The target was a bacterial GP-PDE domain-containing protein.

Target sequence: MLKIGHRGAMGYAPENTLTSFAKALELGVDGIELDVHVCQSGEVVVIHDALVDRTTNGKGRVIDLTLEELKKLDAGDGQRIPTLPEVLDWVNRRAIIDIELKAEGIAKSVSEVLRHYLQEHRWGKNGFMISSFDHHELKRCHDLIPEIPFGPLIAAKPLDYALLAQAMDAEAIMPFFEFLDREFVRDAHQRGLKVFTWTVNRSEDIKKMINIGVDGIISNYPDRLRSD

Starting minibinder sequence: GRSRRERERERQMRHLIYALFPPSLLGLIVYLADQFDDSDEVFESDEYSEEDRELIRAMLRAIMEYLGMTESEAKRWMIEKVREFYLQL

Backbone model:
Amino acid sequence: MLKIGHRGAMGYAPENTLTSFAKALELGVDGIELDVHVCQSGEVVVIHDALVDRTTNGKGRVIDLTLEELKKLDAGDGQRIPTLPEVLDWVNRRAIIDIELKAEGIAKSVSEVLRHYLQEHRWGKNGFMISSFDHHELKRCHDLIPEIPFGPLIAAKPLDYALLAQAMDAEAIMPFFEFLDREFVRDAHQRGLKVFTWTVNRSEDIKKMINIGVDGIISNYPDRLRSD
Amino acid sequence: GRSRRERERERQMRHLIYALFPPSLLGLIVYLADQFDDSDEVFESDEYSEEDRELIRAMLRAIMEYLGMTESEAKRWMIEKVREFYLQL
Repeated sequence: MLKIGHRGAMGYAPENTLTSFAKALELGVDGIELDVHVCQSGEVVVIHDALVDRTTNGKGRVIDLTLEELKKLDAGDGQRIPTLPEVLDWVNRRAIIDIELKAEGIAKSVSEVLRHYLQEHRWGKNGFMISSFDHHELKRCHDLIPEIPFGPLIAAKPLDYALLAQAMDAEAIMPFFEFLDREFVRDAHQRGLKVFTWTVNRSEDIKKMINIGVDGIISNYPDRLRSD
Repeated sequence: GRSRRERERERQMRHLIYALFPPSLLGLIVYLADQFDDSDEVFESDEYSEEDRELIRAMLRAIMEYLGMTESEAKRWMIEKVREFYLQL
């Protein structure tokens, strides 16, 4: 079972910052989940919301701010909003990176960064995963860089369970944990799909997810995912 | 303590919100809840589209009826559950 840190280790450090990613690595994660947007000047930046207001001392939409403007903001404890290249350089292949697409129209920019890191920075294709609630943008990104595995995010229990992910030729399905049960996991596995569930923070819920046989858990508190 | 039936009804209602509210609406509610302490002000904001207002009204009515809450209680409950879920996304 893979141990994945949500926006790094957001239970312990400011979400989607280098400090959060450092904390996640310290806590022994197998992977790091992070969120991406494209800013006004075209760089891929790591932030969850379309607005900067919740997690920084700034105001406004990411799409309306240049990288220079974004870099002036405090993203918590003196941290700055990173670019995706900055995170990939800093992590340096020490963990799998799950890149969640948070905006329409960013697939090309994201795929270009990932291709560069596969070709020029010795990342292996299995060092990345791409995810999204926008299954159309997810598919567009996959078409542009088909060697990288991908998984649709979902907050429902479909009648046909994991069929939607199989129909996309995905490597995984990523359901919200409250919709998961043993039968959903079995269906996914019978289709050859992995199950990565989110966001599981309470120890009793973590234990339940492990028991039904999920392949990975995304948590704000990745230390709680350790079996010992 | 809430009974097992009450917890199940609450879970069902939360799952309806998760399924029916688009991420943009969830994010807007969280943003406005950070701006205003008063739940009435959160849902009276001019920033919602008419479609979003209708969805919010229908959901608040459902919460009130199904969970047996006052309008004020339903507004606070919805903000809490939307924030909890949005931060997990």

All structures and effects on binding described here were predicted computationally, not measured.

The first candidate, Y31K, was predicted to weaken binding. Tyr31, in the binder's second helix, had packed against target Leu51 and Asp53, whereas lysine reached only Leu51. A flexible chain probably covered this patch less well than a ring, and the starting sequence remained the working design.

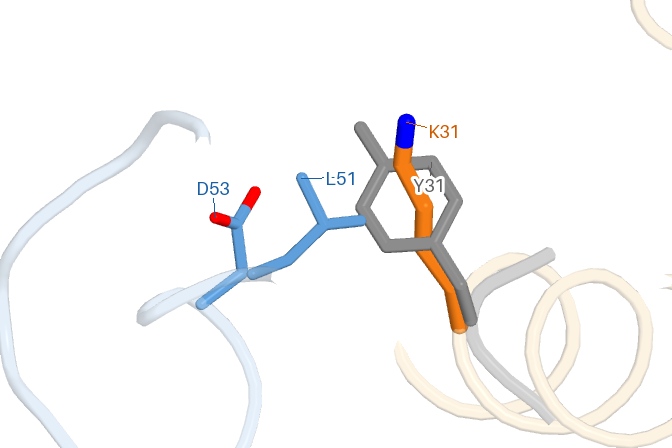
Y31K beside target Leu51 and Asp53, with the old side chain in gray, the new one in orange and target residues in blue. The close-ups each come from a single predicted structure, whose polar contacts are dashed; a bond that most other predictions lack is treated as absent in the text.

With Y86H, predicted affinity fell sharply. Tyr86, in the binder's fifth helix, had rested against target His48 and Asp49 and hydrogen-bonded to Asp49. The histidine variant could not be placed reliably, so any role for its shorter reach remained conjecture.

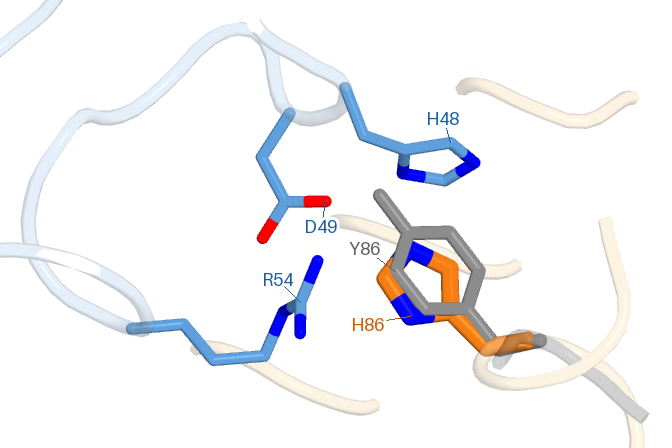
Y86H with target His48, Asp49 and Arg54.

L89M, at the binder's C-terminus, came out ahead in the prediction and became the working design. Like leucine, methionine packed against target Phe133 and Trp198 and made a backbone hydrogen bond to Lys102. The backbone of binder Gln88 also gained a hydrogen bond to target His6. The unbranched, flexible side chain may have settled more easily against the aromatic rings.

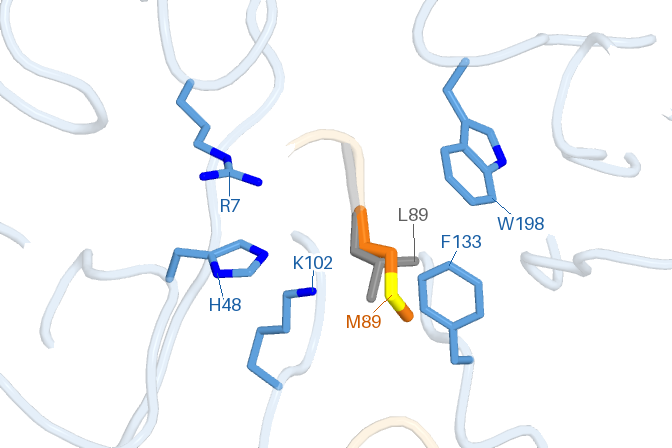
L89M among target Arg7, His48, Lys102, Phe133 and Trp198.

The modelled interaction became much weaker with Y86E, and no dependable binding pose emerged. Glutamate removed the ring that had lain against target His48 and Asp49, and its negative charge might have been repelled by Asp49.

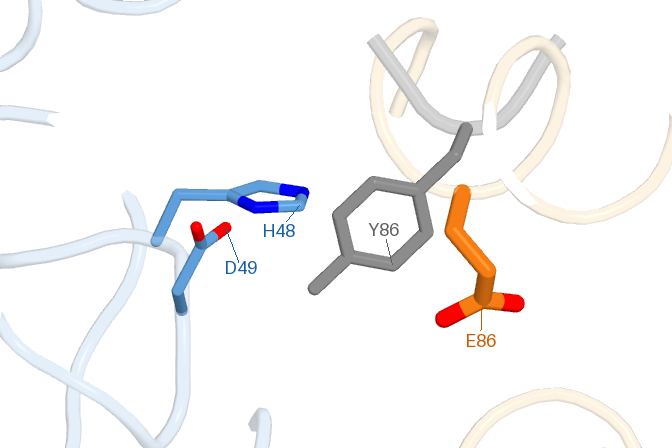
Y86E with target His48 and Asp49.

T70S left predicted affinity essentially unchanged and was not retained. Neither threonine nor serine in this binder loop made lasting contact with the target.

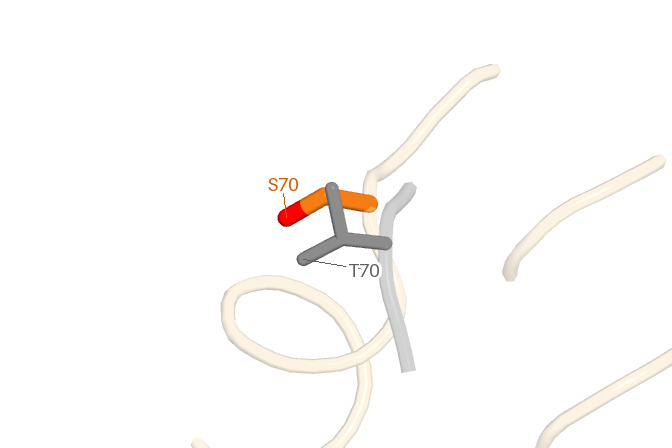
T70S, with no target residue near enough to be drawn.

The replacement L87D, in the fifth helix, was predicted to weaken binding. The backbone hydrogen bond to target Arg7 survived, but leucine's packing against target Arg54 was lost. Aspartate formed no salt bridge with either arginine, suggesting that nonpolar contact was more useful here than an opposite charge.

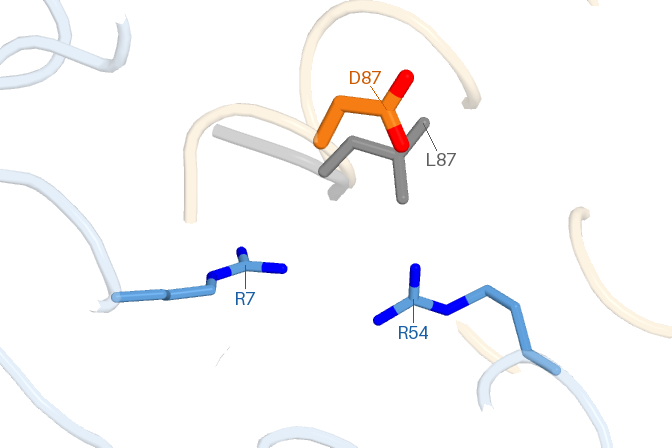
L87D near target Arg7 and Arg54.

H15F, in the binder's first helix, came out behind in the prediction. Phenylalanine preserved the packing against target Glu178 and Phe179 but could not reproduce histidine's hydrogen bond to Glu178, which was the likely cost.

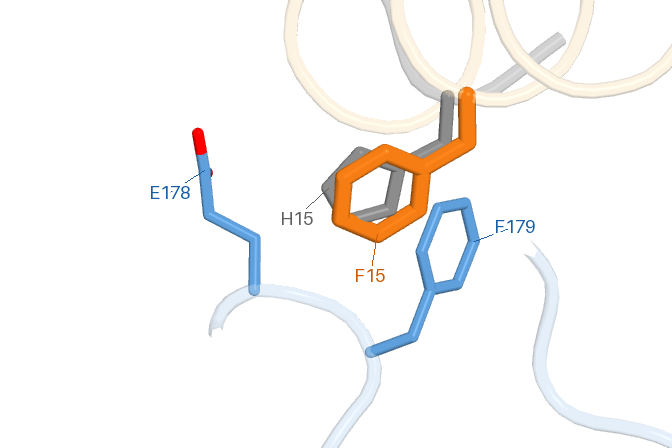
H15F against target Glu178 and Phe179.

D34G made no appreciable difference to predicted binding and was set aside. Asp34, in the binder's second helix, had only grazed target Arg54, so little appeared to be lost when glycine made no persistent contact.

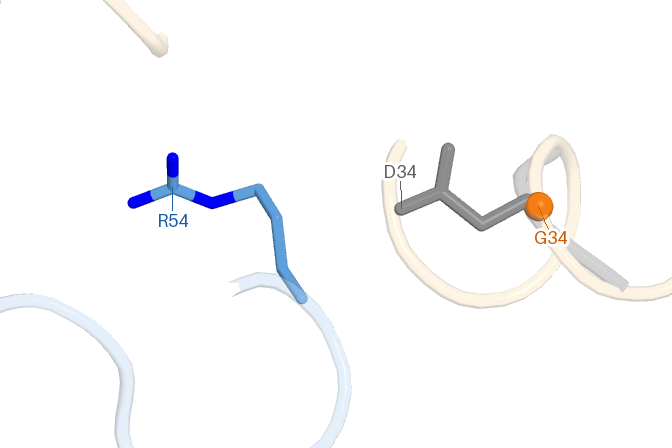
D34G near target Arg54.

Predicted affinity dropped steeply with F85H. In the working design, Phe85 of the fifth helix lay against target Ala155, Phe176 and Trp198. Histidine still met the aromatic residues but lost Ala155, and its smaller, more polar ring was presumably a poor match for this hydrophobic surface.

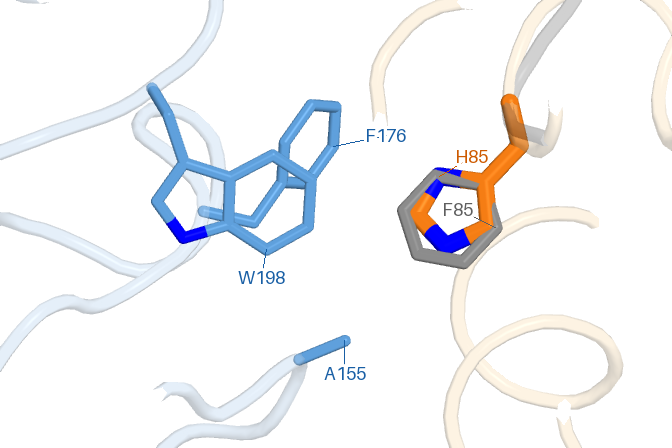
F85H with target Ala155, Phe176 and Trp198.

Y31H strengthened the modelled interaction and joined L89M in the working design. Histidine packed against target Leu51 and Asp53, as tyrosine had. Together with the lysine result, this suggested that a ring suited the site, although the contacts did not explain the advantage over tyrosine.

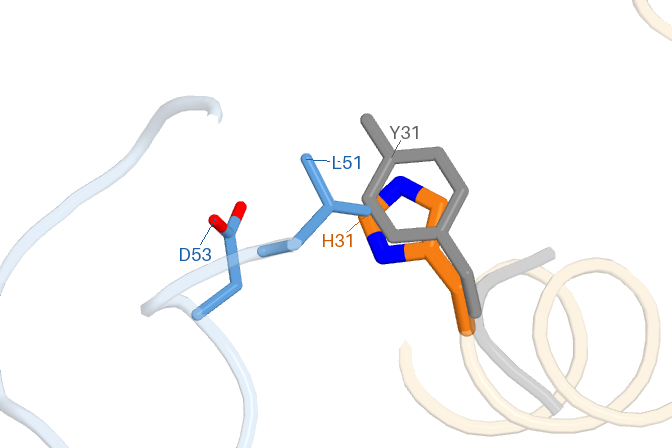
Y31H beside target Leu51 and Asp53.

The Q88M candidate came out about level in the prediction and was not adopted. Methionine kept glutamine's packing against target Phe176 and Thr199 and its backbone hydrogen bond to Thr199. It also showed a backbone bond to target His6, which Gln88 no longer made in the current working design. The glutamine amide therefore seemed dispensable at this fifth-helix position.

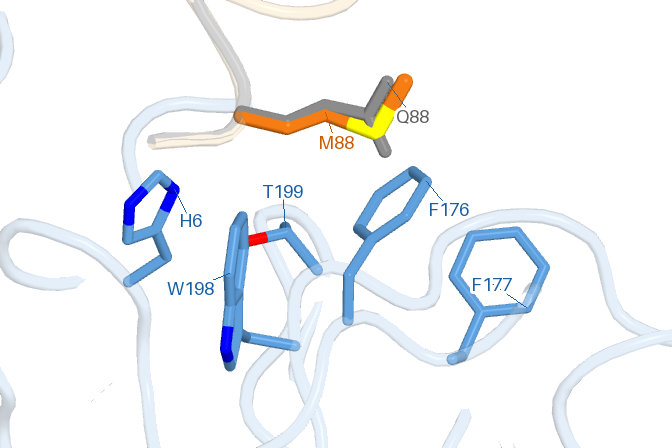
Q88M among target His6, Phe176, Phe177, Trp198 and Thr199.

M89Q was predicted to weaken binding greatly. Glutamine retained both the backbone hydrogen bond to target Lys102 and the packing against Phe133 and Trp198, so the contacts alone did not account for the drop. One plausible cause was the cost of burying a polar amide against aromatic rings.

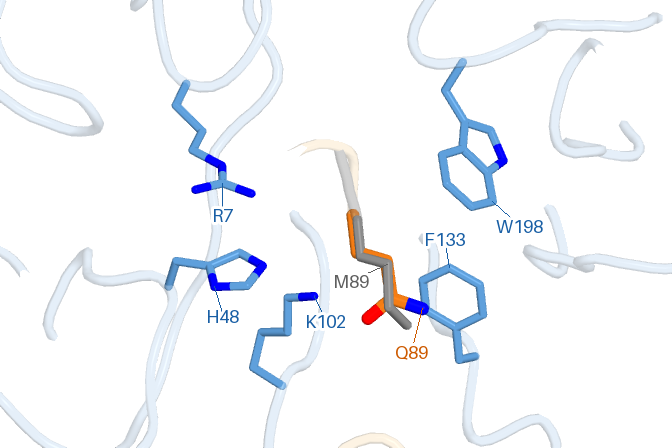
M89Q among target Arg7, His48, Lys102, Phe133 and Trp198.

With Q12E, the modelled interaction stayed about the same, and the working design was kept. This position in the binder's first helix had no stable contact with the target before or after the charge was added.

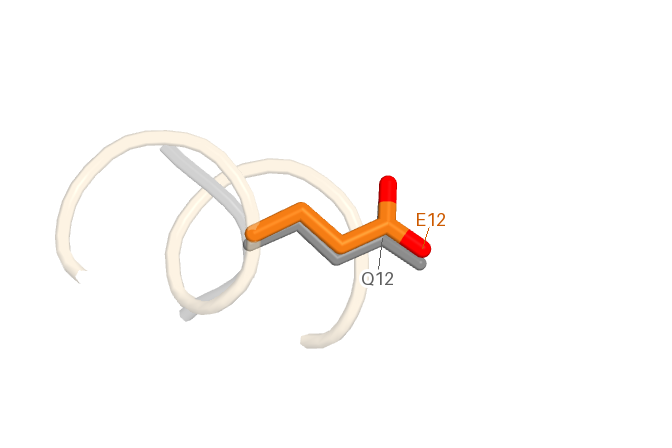
Q12E, with no target residue within drawing range.

M89F came out far behind in the prediction. Phenylalanine still packed against target Phe133 and Trp198 and also reached His48, but the backbone hydrogen bond switched from target Lys102 to His6. The bulky, rigid ring may have displaced the binder's terminus, which would mean that hydrophobicity alone was insufficient here.

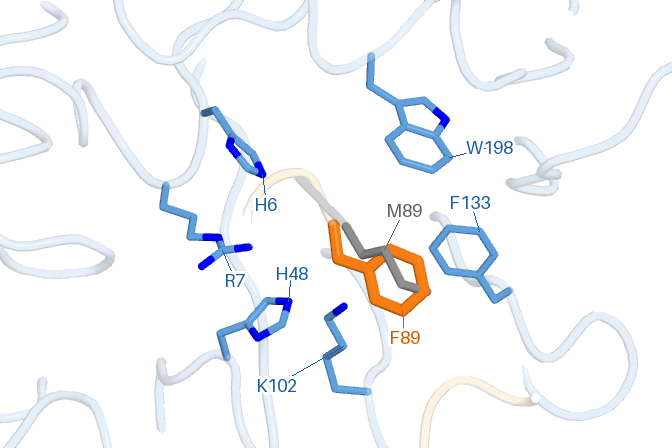
M89F among target His6, Arg7, His48, Lys102, Phe133 and Trp198.

Y86V caused a large fall in predicted affinity. Valine only brushed target Arg7 and His48, losing tyrosine's packing and its hydrogen bond to Asp49. Taken with the histidine and glutamate results, this pointed to a need for a long aromatic side chain with a hydrogen-bonding tip.

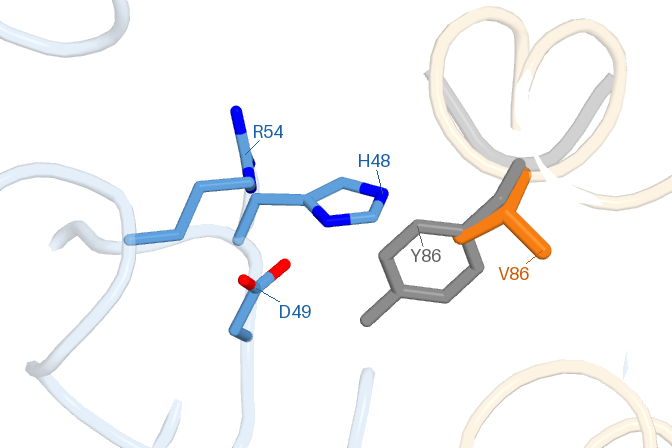
Y86V with target His48, Asp49 and Arg54.

L87D was tried again, now in the design carrying His31, and once more weakened the modelled interaction. As before, aspartate held the backbone hydrogen bond to target Arg7 but gave up the packing against Arg54, supporting the earlier interpretation.

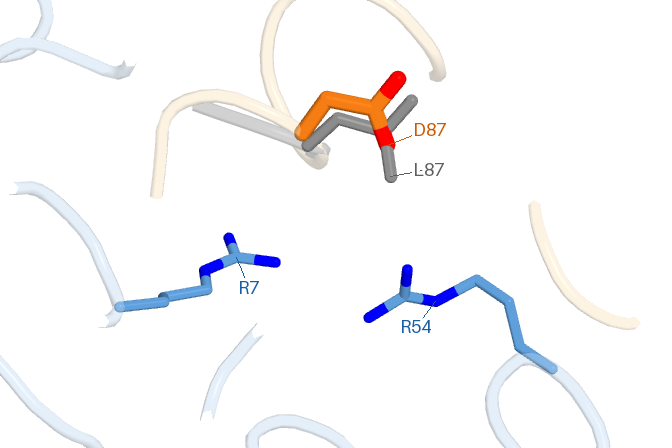
L87D near target Arg7 and Arg54.

Predicted affinity fell with R14M. Arg14, in the binder's first helix, had formed a salt bridge with target Glu178, which methionine scarcely touched. Binder Tyr18 gained packing against target Phe179, but this apparently did not offset the lost charge pair.

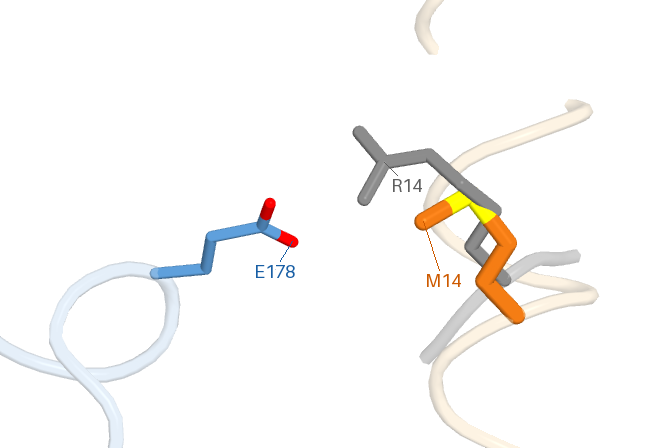
R14M near target Glu178.

The best design overall carried L89M and Y31H. It was predicted to bind more strongly than the starting design, with a confidently modelled interface.

Final minibinder sequence: GRSRRERERERQMRHLIYALFPPSLLGLIVHLADQFDDSDEVFESDEYSEEDRELIRAMLRAIMEYLGMTESEAKRWMIEKVREFYLQM

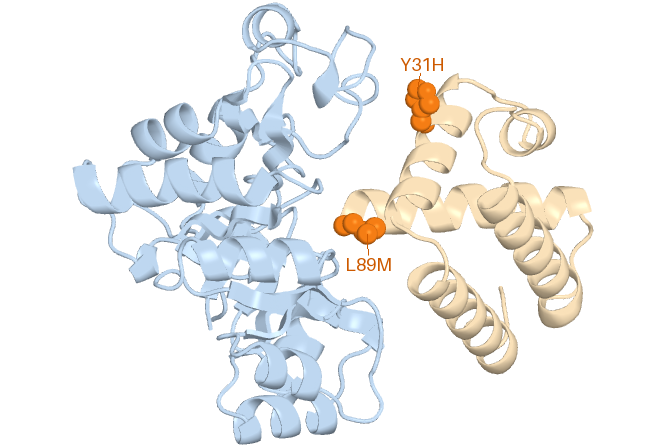
The final complex, with the target in pale blue, the binder in pale orange and the side chains that differ from the start as orange spheres.

The predictions favored an interface carried mainly by binder residues 85 to 89. Position 85 needed a nonpolar ring, phenylalanine, against target Ala155, Phe176 and Trp198. Position 86 did best with tyrosine, packed on target His48 and hydrogen-bonded to Asp49, and position 89 with flexible, nonpolar methionine against target Phe133 and Trp198. Leucine was preferred at 87 for packing on target Arg54, while 88 accepted glutamine or methionine. Backbone hydrogen bonds from this segment reached target Arg7, Thr199 and Lys102.

Elsewhere, the predictions favored a positive charge at binder position 14 and a hydrogen-bonding ring at 15, both directed at target Glu178, along with histidine at 31 against target Leu51 and Asp53. Binder Tyr18 packed on target Phe176 but was never varied, and the replacements at binder positions 12, 34 and 70 had little effect. The changes to avoid, as modelled, were above all a polar ring at 85, a shorter or acidic side chain at 86, and a polar amide or bulky ring at 89. Smaller predicted penalties came from aspartate at 87, lysine at 31 and nonpolar replacements at 14 or 15.